A lone tyrosine sits among the helix and strand residues that form the binding site on our target, a RelE/ParE family toxin from a type II toxin-antitoxin system of Weeksellaceae.

The target sequence: MRVVFTKIAEISYGEILQFLSEVWTQREMNVFIDDVESIVTQLMEGKYRMFQKSQAGTRSALIGKKHVRMFFRKENENQINVILFFDMRQNPEKIIDLL

The starting binder, a nanobody: EVQLVESGGGVVQPGGSLRLSCAASGFTLQYYKMAWYRQAAGIERELIASISARGSTNYVDSVKGRFTISRDNSENTMYLQMNSLRAEDTGLYYCARLSLGDSGDNYWGQGTLVTVSS

This is the structural model for those sequences.
């Protein structure tokens, strides 16, 4: 399974990393990054259906049992796009505008 | 703006050593998987070494035991120590910030030339 990051996903991931690094410990940052990498690995293995259904035909995973959610969508039988990283402490109605 | 600037290339005799540097700006290098690629004339760029966000390293067989990838997070800089250089190590060396996915927007430097001449 090919996993492709959209430009929005890369930007939102970078912004979240920057923000979290200002308020989290290195250990918390490591756990967060490990979890993202683990989710990407599962998607590459074709593990898609076990993730929570979300808006706009996406599925999502909560990263590290924290407040950031990663959104992705299967585009065809051979490709999943990672679309957005979102801090769920913000207004969740904003998610549809970003998907 | 994400930028990567390689330095430290040069001309060296077989068996010699060089240390390459990759200065990163516009992002925190520590949080990304980083890599060194090389490109010999007429050949596609090849991955030769990588370092994960957690510091785990990986090497292709042709450089294993001779090259060491490392980083200094306080300097936001990645390094490649190249020992026991051979003529086949000649080429342009690029640092890269790798996408988390299989394919995506890797970010590249301009490259630094390494020439191993007998």
């Amino acid at each position: 399974m090919r996993v492709v990051f959209t430009k929005i996903a890369e930007i939102s991931y970078g912004e979240i990393l920057q923000f979290l690094s200002e308020v989290w410990t290195q250990r918390e940052m490591n756990v967060f990054i490990d979890d993202v990498e683990s989710i990407v690995t599962q998607l590459m293995e074709g593990k898609y259906r076990m993730f929570q259904k979300s808006q706009a035909g996406t599925r999502s995973a909560l990263i590290g049992k924290k407040h950031v959610r990663m959104f992705f969508r299967k585009e065809n039988e051979n490709q999943i796009n990672v679309i957005l990283f979102f801090d769920m402490r913000q207004n969740p109605e904003k998610i549809i505008d970003l998907l | 703006e994400v930028q990567l600037v390689e330095s430290g290339g040069g001309v060296v005799q077989p068996g010699g050593s060089l240390r390459l540097s990759c200065a990163a700006s516009g992002f925190t290098l520590q949080y990304y998987k980083m890599a060194w690629y090389r490109q010999a004339a007429g050949i596609e760029r090849e991955l030769i070494a990588s370092i994960s966000a957690r510091g785990s390293t990986n090497y292709v067989d042709s450089v294993k035991g001779r090259f060491t990838i490392s980083r200094d997070n306080s300097e936001n800089t990645m390094y490649l120590q190249m020992n026991s250089l051979r003529a086949e190590d000649t080429g342009l060396y690029y640092c890269a910030r790798l996408s988390l996915g299989d394919s995506g927007d890797n970010y590249w430097g301009q490259g630094t030339l390494v020439t191993v001449s007998s």

Every structure and outcome here is computed, and none is measured. Numbering runs sequentially along each chain, following no antibody scheme, and residues belong to the binder unless called the target's. Each variant is compared with the parent sequence, the best so far, and only improvements carry forward.

Q: Leu100 in CDR3 rests against target Phe5 and Tyr13. Is p.Leu100Trp likely to harm binding?

A: Yes, it is predicted to be very harmful. No reliable binding arrangement emerges, perhaps because the indole is too bulky here.

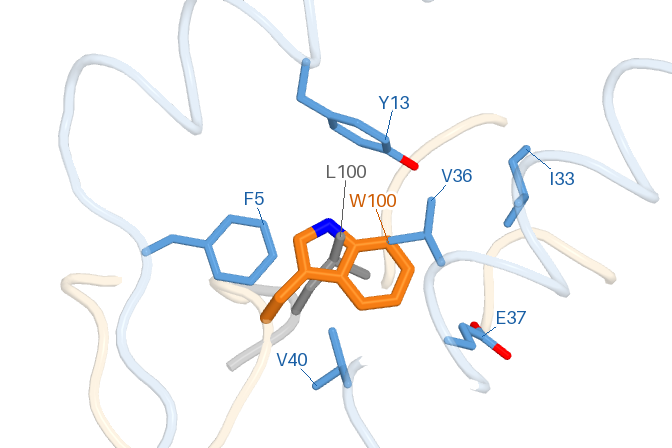
The p.Leu100Trp site, with the old side chain gray, the new one orange, and target residues including Phe5 and Tyr13 blue. Each close-up shows one of several predicted models, with close polar atoms joined by dashes; the text follows the consensus of the predictions, so the two can differ.

Q: Ser103 in CDR3 grazes target Arg2, Val3 and Val4. Would p.Ser103Gly strengthen the grip?

A: No, predicted binding stays roughly where it was. Glycine skims the same residues, suggesting that the hydroxyl contributes little.

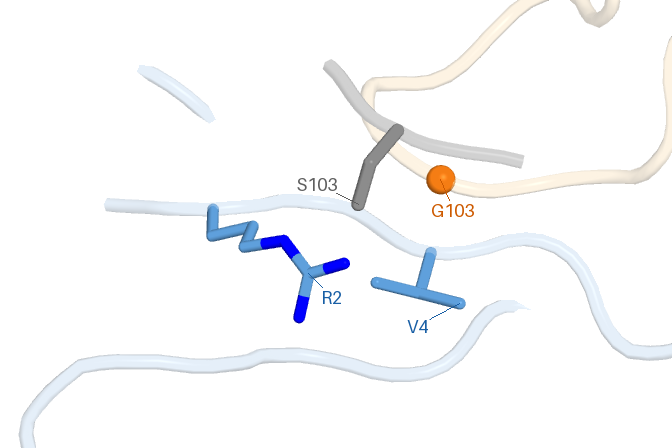
Mutation p.Ser103Gly beside target Arg2 and Val4.

Q: Asp102 in CDR3 lies against target Arg2 and hydrogen-bonds to the target's Val3 backbone. Claim: p.Asp102Asn makes a better binder. Agree or disagree?

A: Agree, it is predicted to bind better and becomes the parent sequence. Asparagine keeps those contacts, touches target Met44 and adds a hydrogen bond to the backbone of target Met1. Unlike a carboxylate, its amide can donate to backbone carbonyls, which probably suits this strand edge.

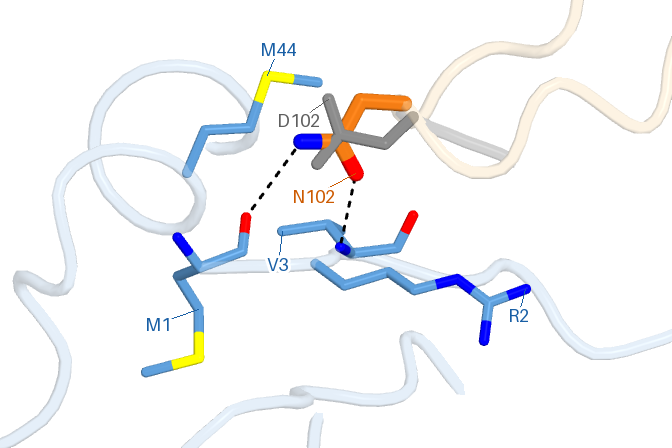
Mutation p.Asp102Asn with target Met1, Arg2, Val3 and Met44.

Q: Is p.Leu100Tyr, replacing the leucine against target Phe5 and Tyr13, likely to be harmful?

A: Yes, predicted binding is far worse. Tyrosine keeps both partners, while Ala53 gains contact with target Ile33 and Ser103 with target Arg2. These contacts do not explain the loss, though the larger, more polar side chain may fit poorly.

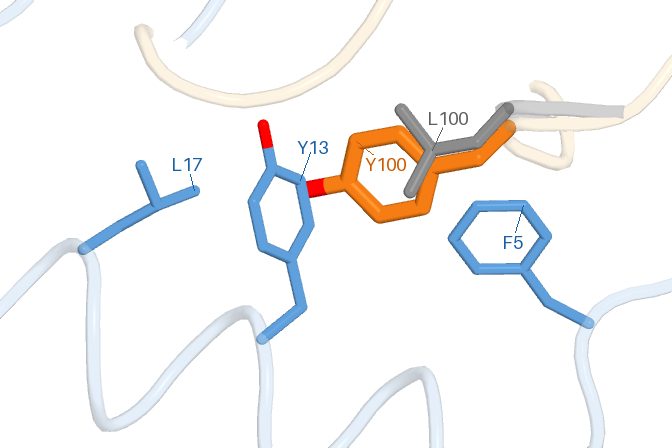
Mutation p.Leu100Tyr with target Phe5, Tyr13 and Leu17.

Q: Thr28 in CDR1 has no lasting contact with the target. Would p.Thr28Ile strengthen the grip?

A: Yes, it strengthens predicted binding and joins the parent sequence. Isoleucine leans on target Gln18, so its longer hydrocarbon side chain plausibly covers more of the helix.

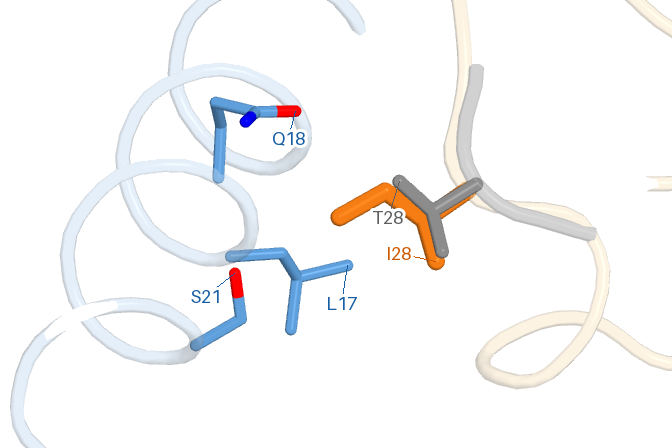
Mutation p.Thr28Ile near target Leu17, Gln18 and Ser21.

Q: Tyr107 in CDR3 hydrogen-bonds to target Glu10. Claim: p.Tyr107Phe improves on the parent sequence. Agree or disagree?

A: Disagree; the prediction is about equal. Removing the hydroxyl removes the contact, so this bond seems worth little, perhaps because water can replace it.

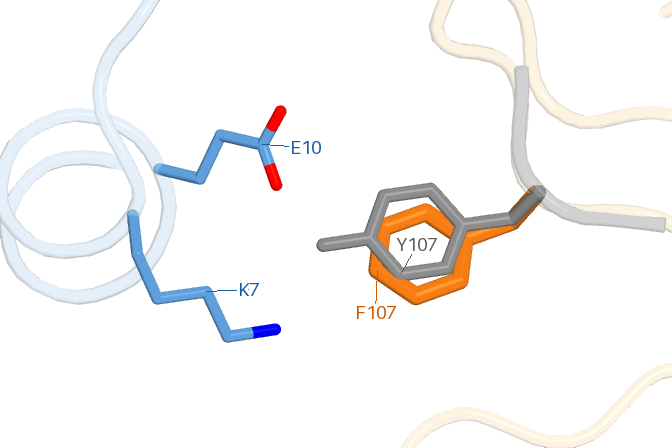
Mutation p.Tyr107Phe beside target Lys7 and Glu10.

Q: In CDR1, Gln30 hydrogen-bonds to target Gln26, and Tyr31 covers target Leu17, Ser21, Met29 and Ile33. Is p.Gln30Asn/p.Tyr31Phe likely to be harmful?

A: Yes, binding is expected to weaken. Phe31 keeps the ring's contacts, but Asn30 loses its partner and Ile28 leaves target Gln18. The shorter amide may fail to reach, although this pair alone cannot assign blame.

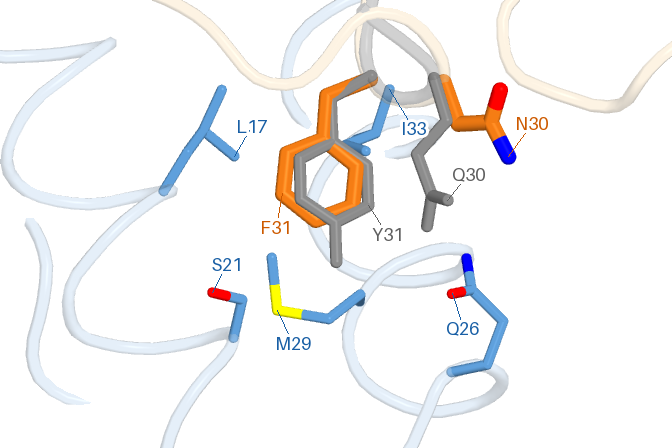
Mutations p.Gln30Asn/p.Tyr31Phe with target Leu17, Gln26, Met29 and Ile33.

Q: In CDR3, Ser99 has no regular partner, while Tyr107 bonds to target Glu10. Would p.Ser99Asp/p.Tyr107His tighten the grip?

A: Yes, modelled binding strengthens, and both mutations carry forward. His107 keeps the hydrogen bond, Asp99 brings a like charge near target Glu10, and Ser103 loses packing against target Val4. These contacts do not explain the gain, and neither mutation can take sole credit.

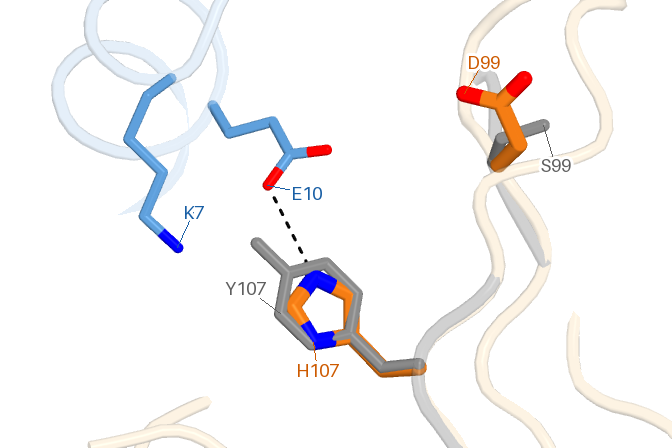
Mutations p.Ser99Asp/p.Tyr107His near target Lys7 and Glu10.

Q: Tyr32 in CDR1 touches target Tyr13 and Leu17, while Asn102 engages target Met1, Arg2, Val3 and Met44. Claim: p.Tyr32Asn/p.Asn102Asp binds better. Agree or disagree?

A: Disagree; it is predicted to bind far worse. Asn32 makes no stable contact, and Asp102 lacks the bond to target Met1. Losing aromatic packing probably compounds the reversal of an earlier gain.

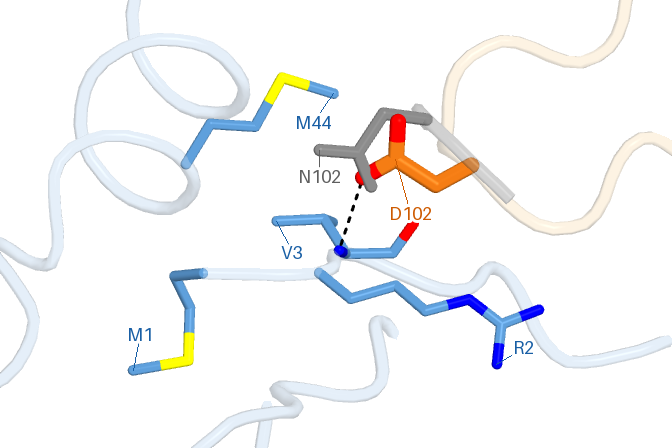
Mutation p.Asn102Asp with target Met1, Arg2, Val3 and Met44.

Q: Leu100 still meets target Phe5 and Tyr13. Is p.Leu100Tyr likely to harm the updated parent sequence?

A: Yes, the predicted harm is again large. Tyr100 retains both partners, but Tyr32 loses target Tyr13, suggesting that the ring disturbs neighbouring packing.

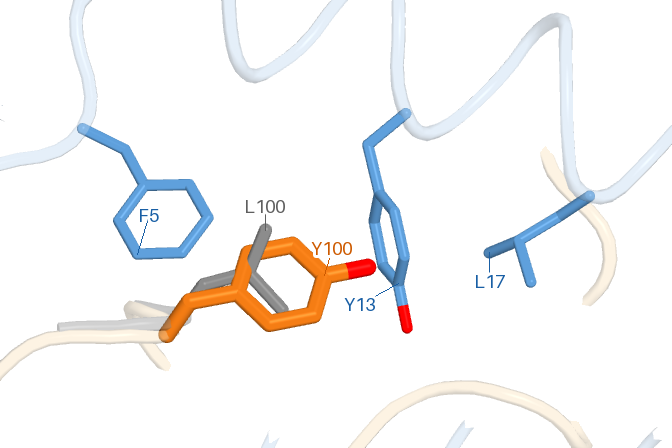
Mutation p.Leu100Tyr beside target Phe5, Tyr13 and Leu17.

Q: Gly101 in CDR3 brushes target Val3, Phe5, Val40 and Met44. Would p.Gly101Ser strengthen the grip?

A: No, it greatly weakens the modelled grip. Serine presses on target Val3 and Phe5 and bonds to that valine's backbone. Ser103 gains packing against target Arg2, but Asn102 loses it, along with its backbone pairing to target Val3. Even a small side chain seems to shift the loop.

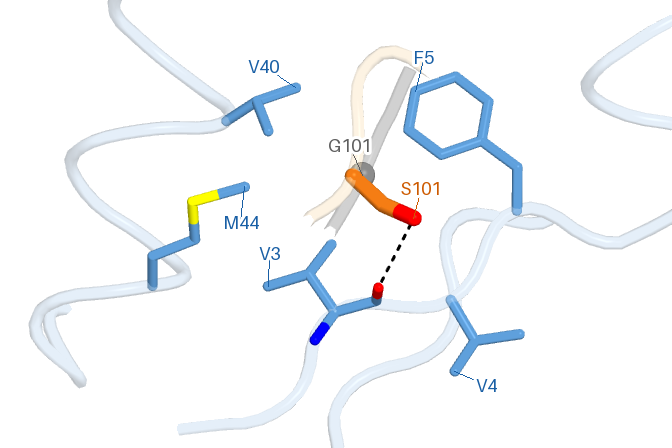
Mutation p.Gly101Ser among target Val3, Phe5, Val40 and Met44.

Q: Tyr31 spans target Leu17, Ser21, Met29 and Ile33. Claim: p.Tyr31Phe alone makes a better binder. Agree or disagree?

A: Disagree; computed binding is about equal. The contacts persist, so the hydroxyl appears dispensable. This points to p.Gln30Asn in the earlier pair, although the parent sequence has since changed.

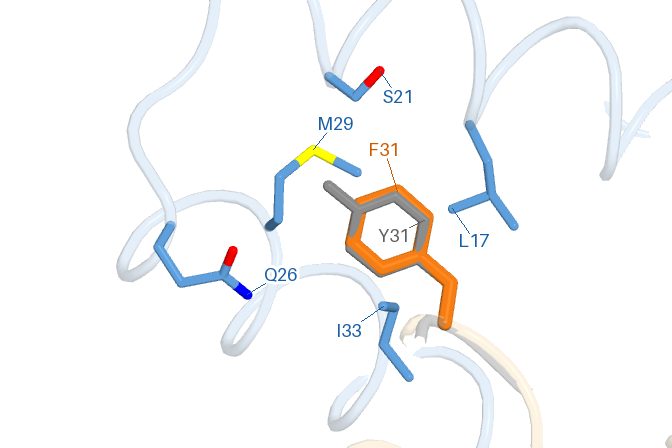
Mutation p.Tyr31Phe with target Leu17, Ser21, Met29 and Ile33.

Q: Ala53 in CDR2 only just reaches target Ile33 and Glu37. Is p.Ala53Val likely to be harmful?

A: No, it is predicted to be neutral. Valine settles against target Ile33, but the added hydrophobic contact is apparently too modest to matter.

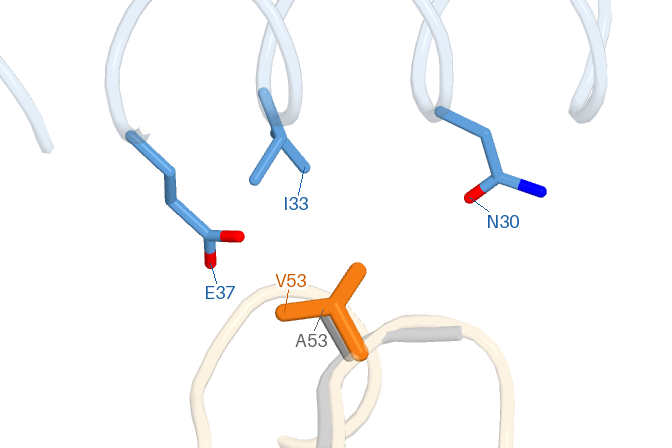
Mutation p.Ala53Val near target Asn30, Ile33 and Glu37.

Q: Gln30 bonds to target Gln26, and Asn102 to the backbone of target Met1 and Val3. Would p.Gln30Asp/p.Asn102Trp strengthen the grip?

A: No, the prediction is far worse. The binder cannot be placed with confidence, so its new contacts are unknown. Removing both hydrogen-bonding amides while adding bulk at the strand may be responsible.

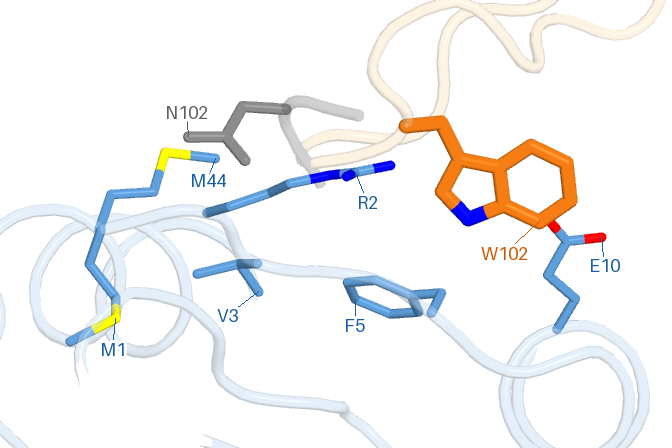
Mutation p.Asn102Trp, laid onto the parent sequence's pose, with target Met1, Arg2, Val3 and Met44.

Q: In CDR3, Arg97 lightly touches target Glu10, and Ser103 skims target Arg2, Val3 and Val4. Claim: p.Arg97Ser/p.Ser103Tyr binds better. Agree or disagree?

A: Disagree; it is expected to bind far worse, and no dependable complex emerges. Arginine may support the loop or offset nearby negative charge, or tyrosine may crowd the strand. The pair cannot separate these possibilities.

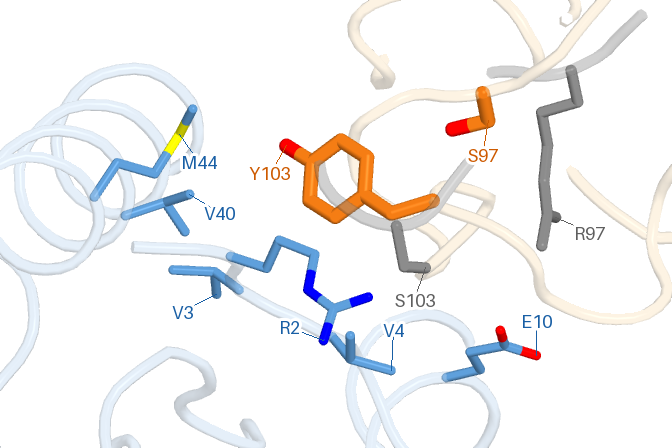
Mutations p.Arg97Ser/p.Ser103Tyr with target Arg2, Val3, Val4 and Glu10.

Q: Gly101 lies just within reach of target Val3, Phe5, Val40 and Met44. Is p.Gly101Glu likely to be harmful?

A: Yes, predicted binding falls sharply. Glutamate contacts target Val3 and Phe5, bonding to the latter's backbone. Asp99 no longer sits near target Glu10, but Asn102 loses its bond to target Met1 and its packing against target Arg2. As with serine, lack of room is the likely problem, perhaps worsened by charge in nonpolar surroundings.

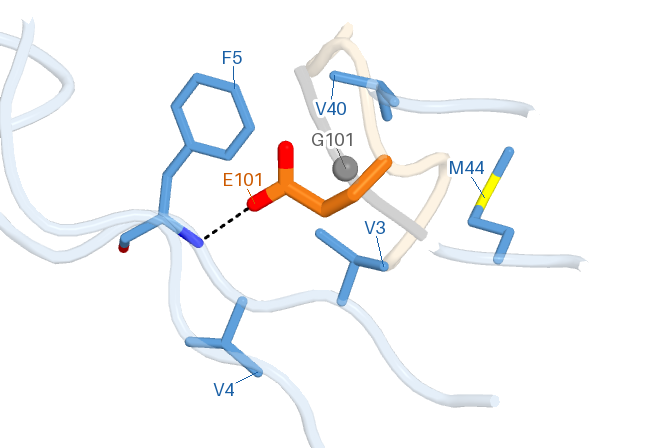
Mutation p.Gly101Glu among target Val3, Phe5, Val40 and Met44.

Q: In CDR3, Asp105 has no consistent target contact, and His107 bonds to target Glu10. Would p.Asp105Asn/p.His107Tyr strengthen the grip?

A: No, modelled binding hardly moves. Tyr107 hydrogen-bonds to target Lys7 and Glu10 and rests against the latter, while Asn105 stays unengaged. Polar contacts here again seem to count for little.

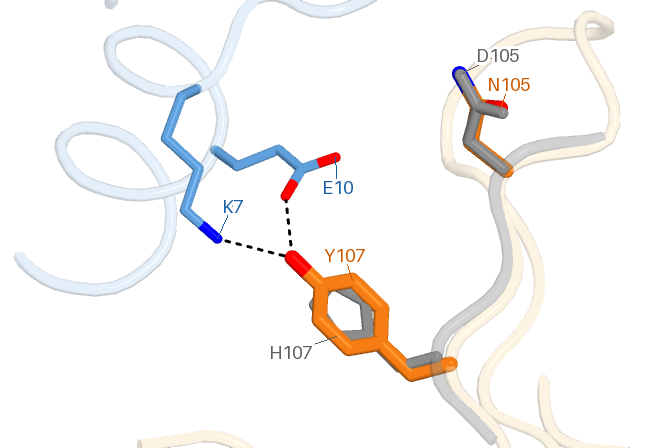
Mutations p.Asp105Asn/p.His107Tyr near target Lys7 and Glu10.

Q: Tyr31 covers target Leu17, Ser21, Met29 and Ile33, while His107 holds target Glu10. Claim: p.Tyr31Val/p.His107Asn beats the parent sequence. Agree or disagree?

A: Disagree; predicted binding is far worse. Val31 reaches only target Leu17, Asn107 disengages, and Tyr32 loses target Tyr13 and Leu17, although Ala53 gains target Ile33. Since position 107 tolerates losing its bond in an earlier variant, the missing ring at 31 is the likelier cause, though it is not isolated.

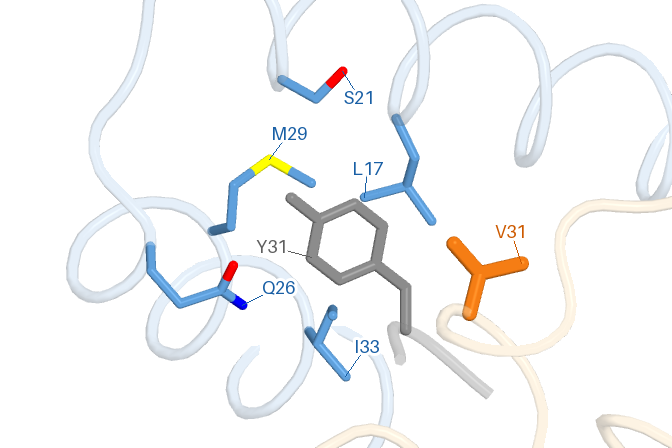
Mutation p.Tyr31Val with target Leu17, Ser21, Met29 and Ile33.

Q: Ala53 grazes target Ile33 and Glu37, and Gly101 brushes target Val3, Phe5, Val40 and Met44. Is p.Ala53Val/p.Gly101Leu likely to be harmful?

A: Yes, the predicted loss is large. Val53 meets target Ile33, and Leu101 meets target Val3, Val4, Val40 and Met44. Meanwhile Tyr32 leaves target Tyr13, Asp99 parts from target Glu10, and Asn102 loses its bond to target Met1. Because p.Ala53Val alone is neutral, leucine is the probable cause, displacing the loop despite its hydrophobic match.

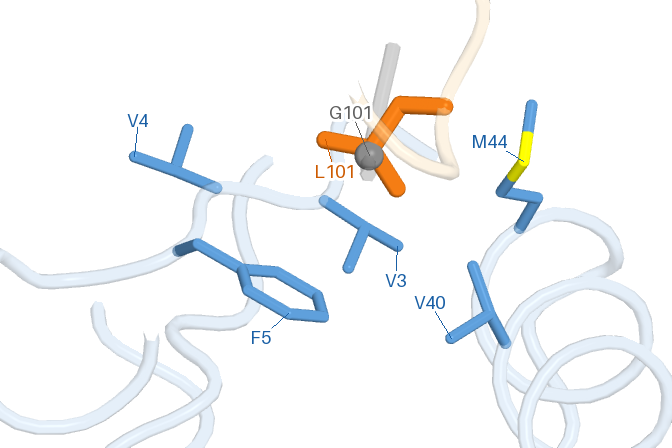
Mutation p.Gly101Leu among target Val3, Val4, Val40 and Met44.

The best design overall carries p.Thr28Ile/p.Ser99Asp/p.Asp102Asn/p.Tyr107His. It is predicted to bind far better than the start, with a confidently modelled interface.

Its sequence: EVQLVESGGGVVQPGGSLRLSCAASGFILQYYKMAWYRQAAGIERELIASISARGSTNYVDSVKGRFTISRDNSENTMYLQMNSLRAEDTGLYYCARLDLGNSGDNHWGQGTLVTVSS

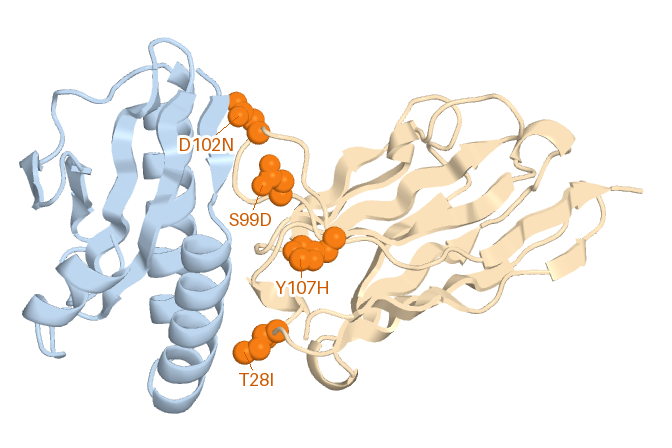
The final complex, with the target pale blue, the binder pale orange, and side chains that differ from the start as orange spheres.

In CDR3, the predictions favor a close fit to the target's first strand: leucine at 100 against target Phe5 and Tyr13, glycine at 101, and asparagine at 102 bonding to the backbone of target Met1 and Val3. Asp99 and His107, near target Glu10, are favored as a pair for reasons that remain unclear.

Along the target's helices, they favor isoleucine at 28 against target Gln18, probably glutamine at 30 to reach target Gln26, and aromatic rings at 31 and probably 32, around target Leu17. Either tyrosine or phenylalanine serves at 31. Arg54 in CDR2 forms a salt bridge with target Asp34, though no variant tests its importance.

The predictions argue against large aromatics at 100, any added side chain at 101 and, less certainly, shrinking the CDR1 rings. The pairs p.Gln30Asp/p.Asn102Trp and p.Arg97Ser/p.Ser103Tyr are also best avoided. Extra contacts at 53 or 107 bring little predicted benefit, so preserving the backbone pairing and aromatic packing comes first.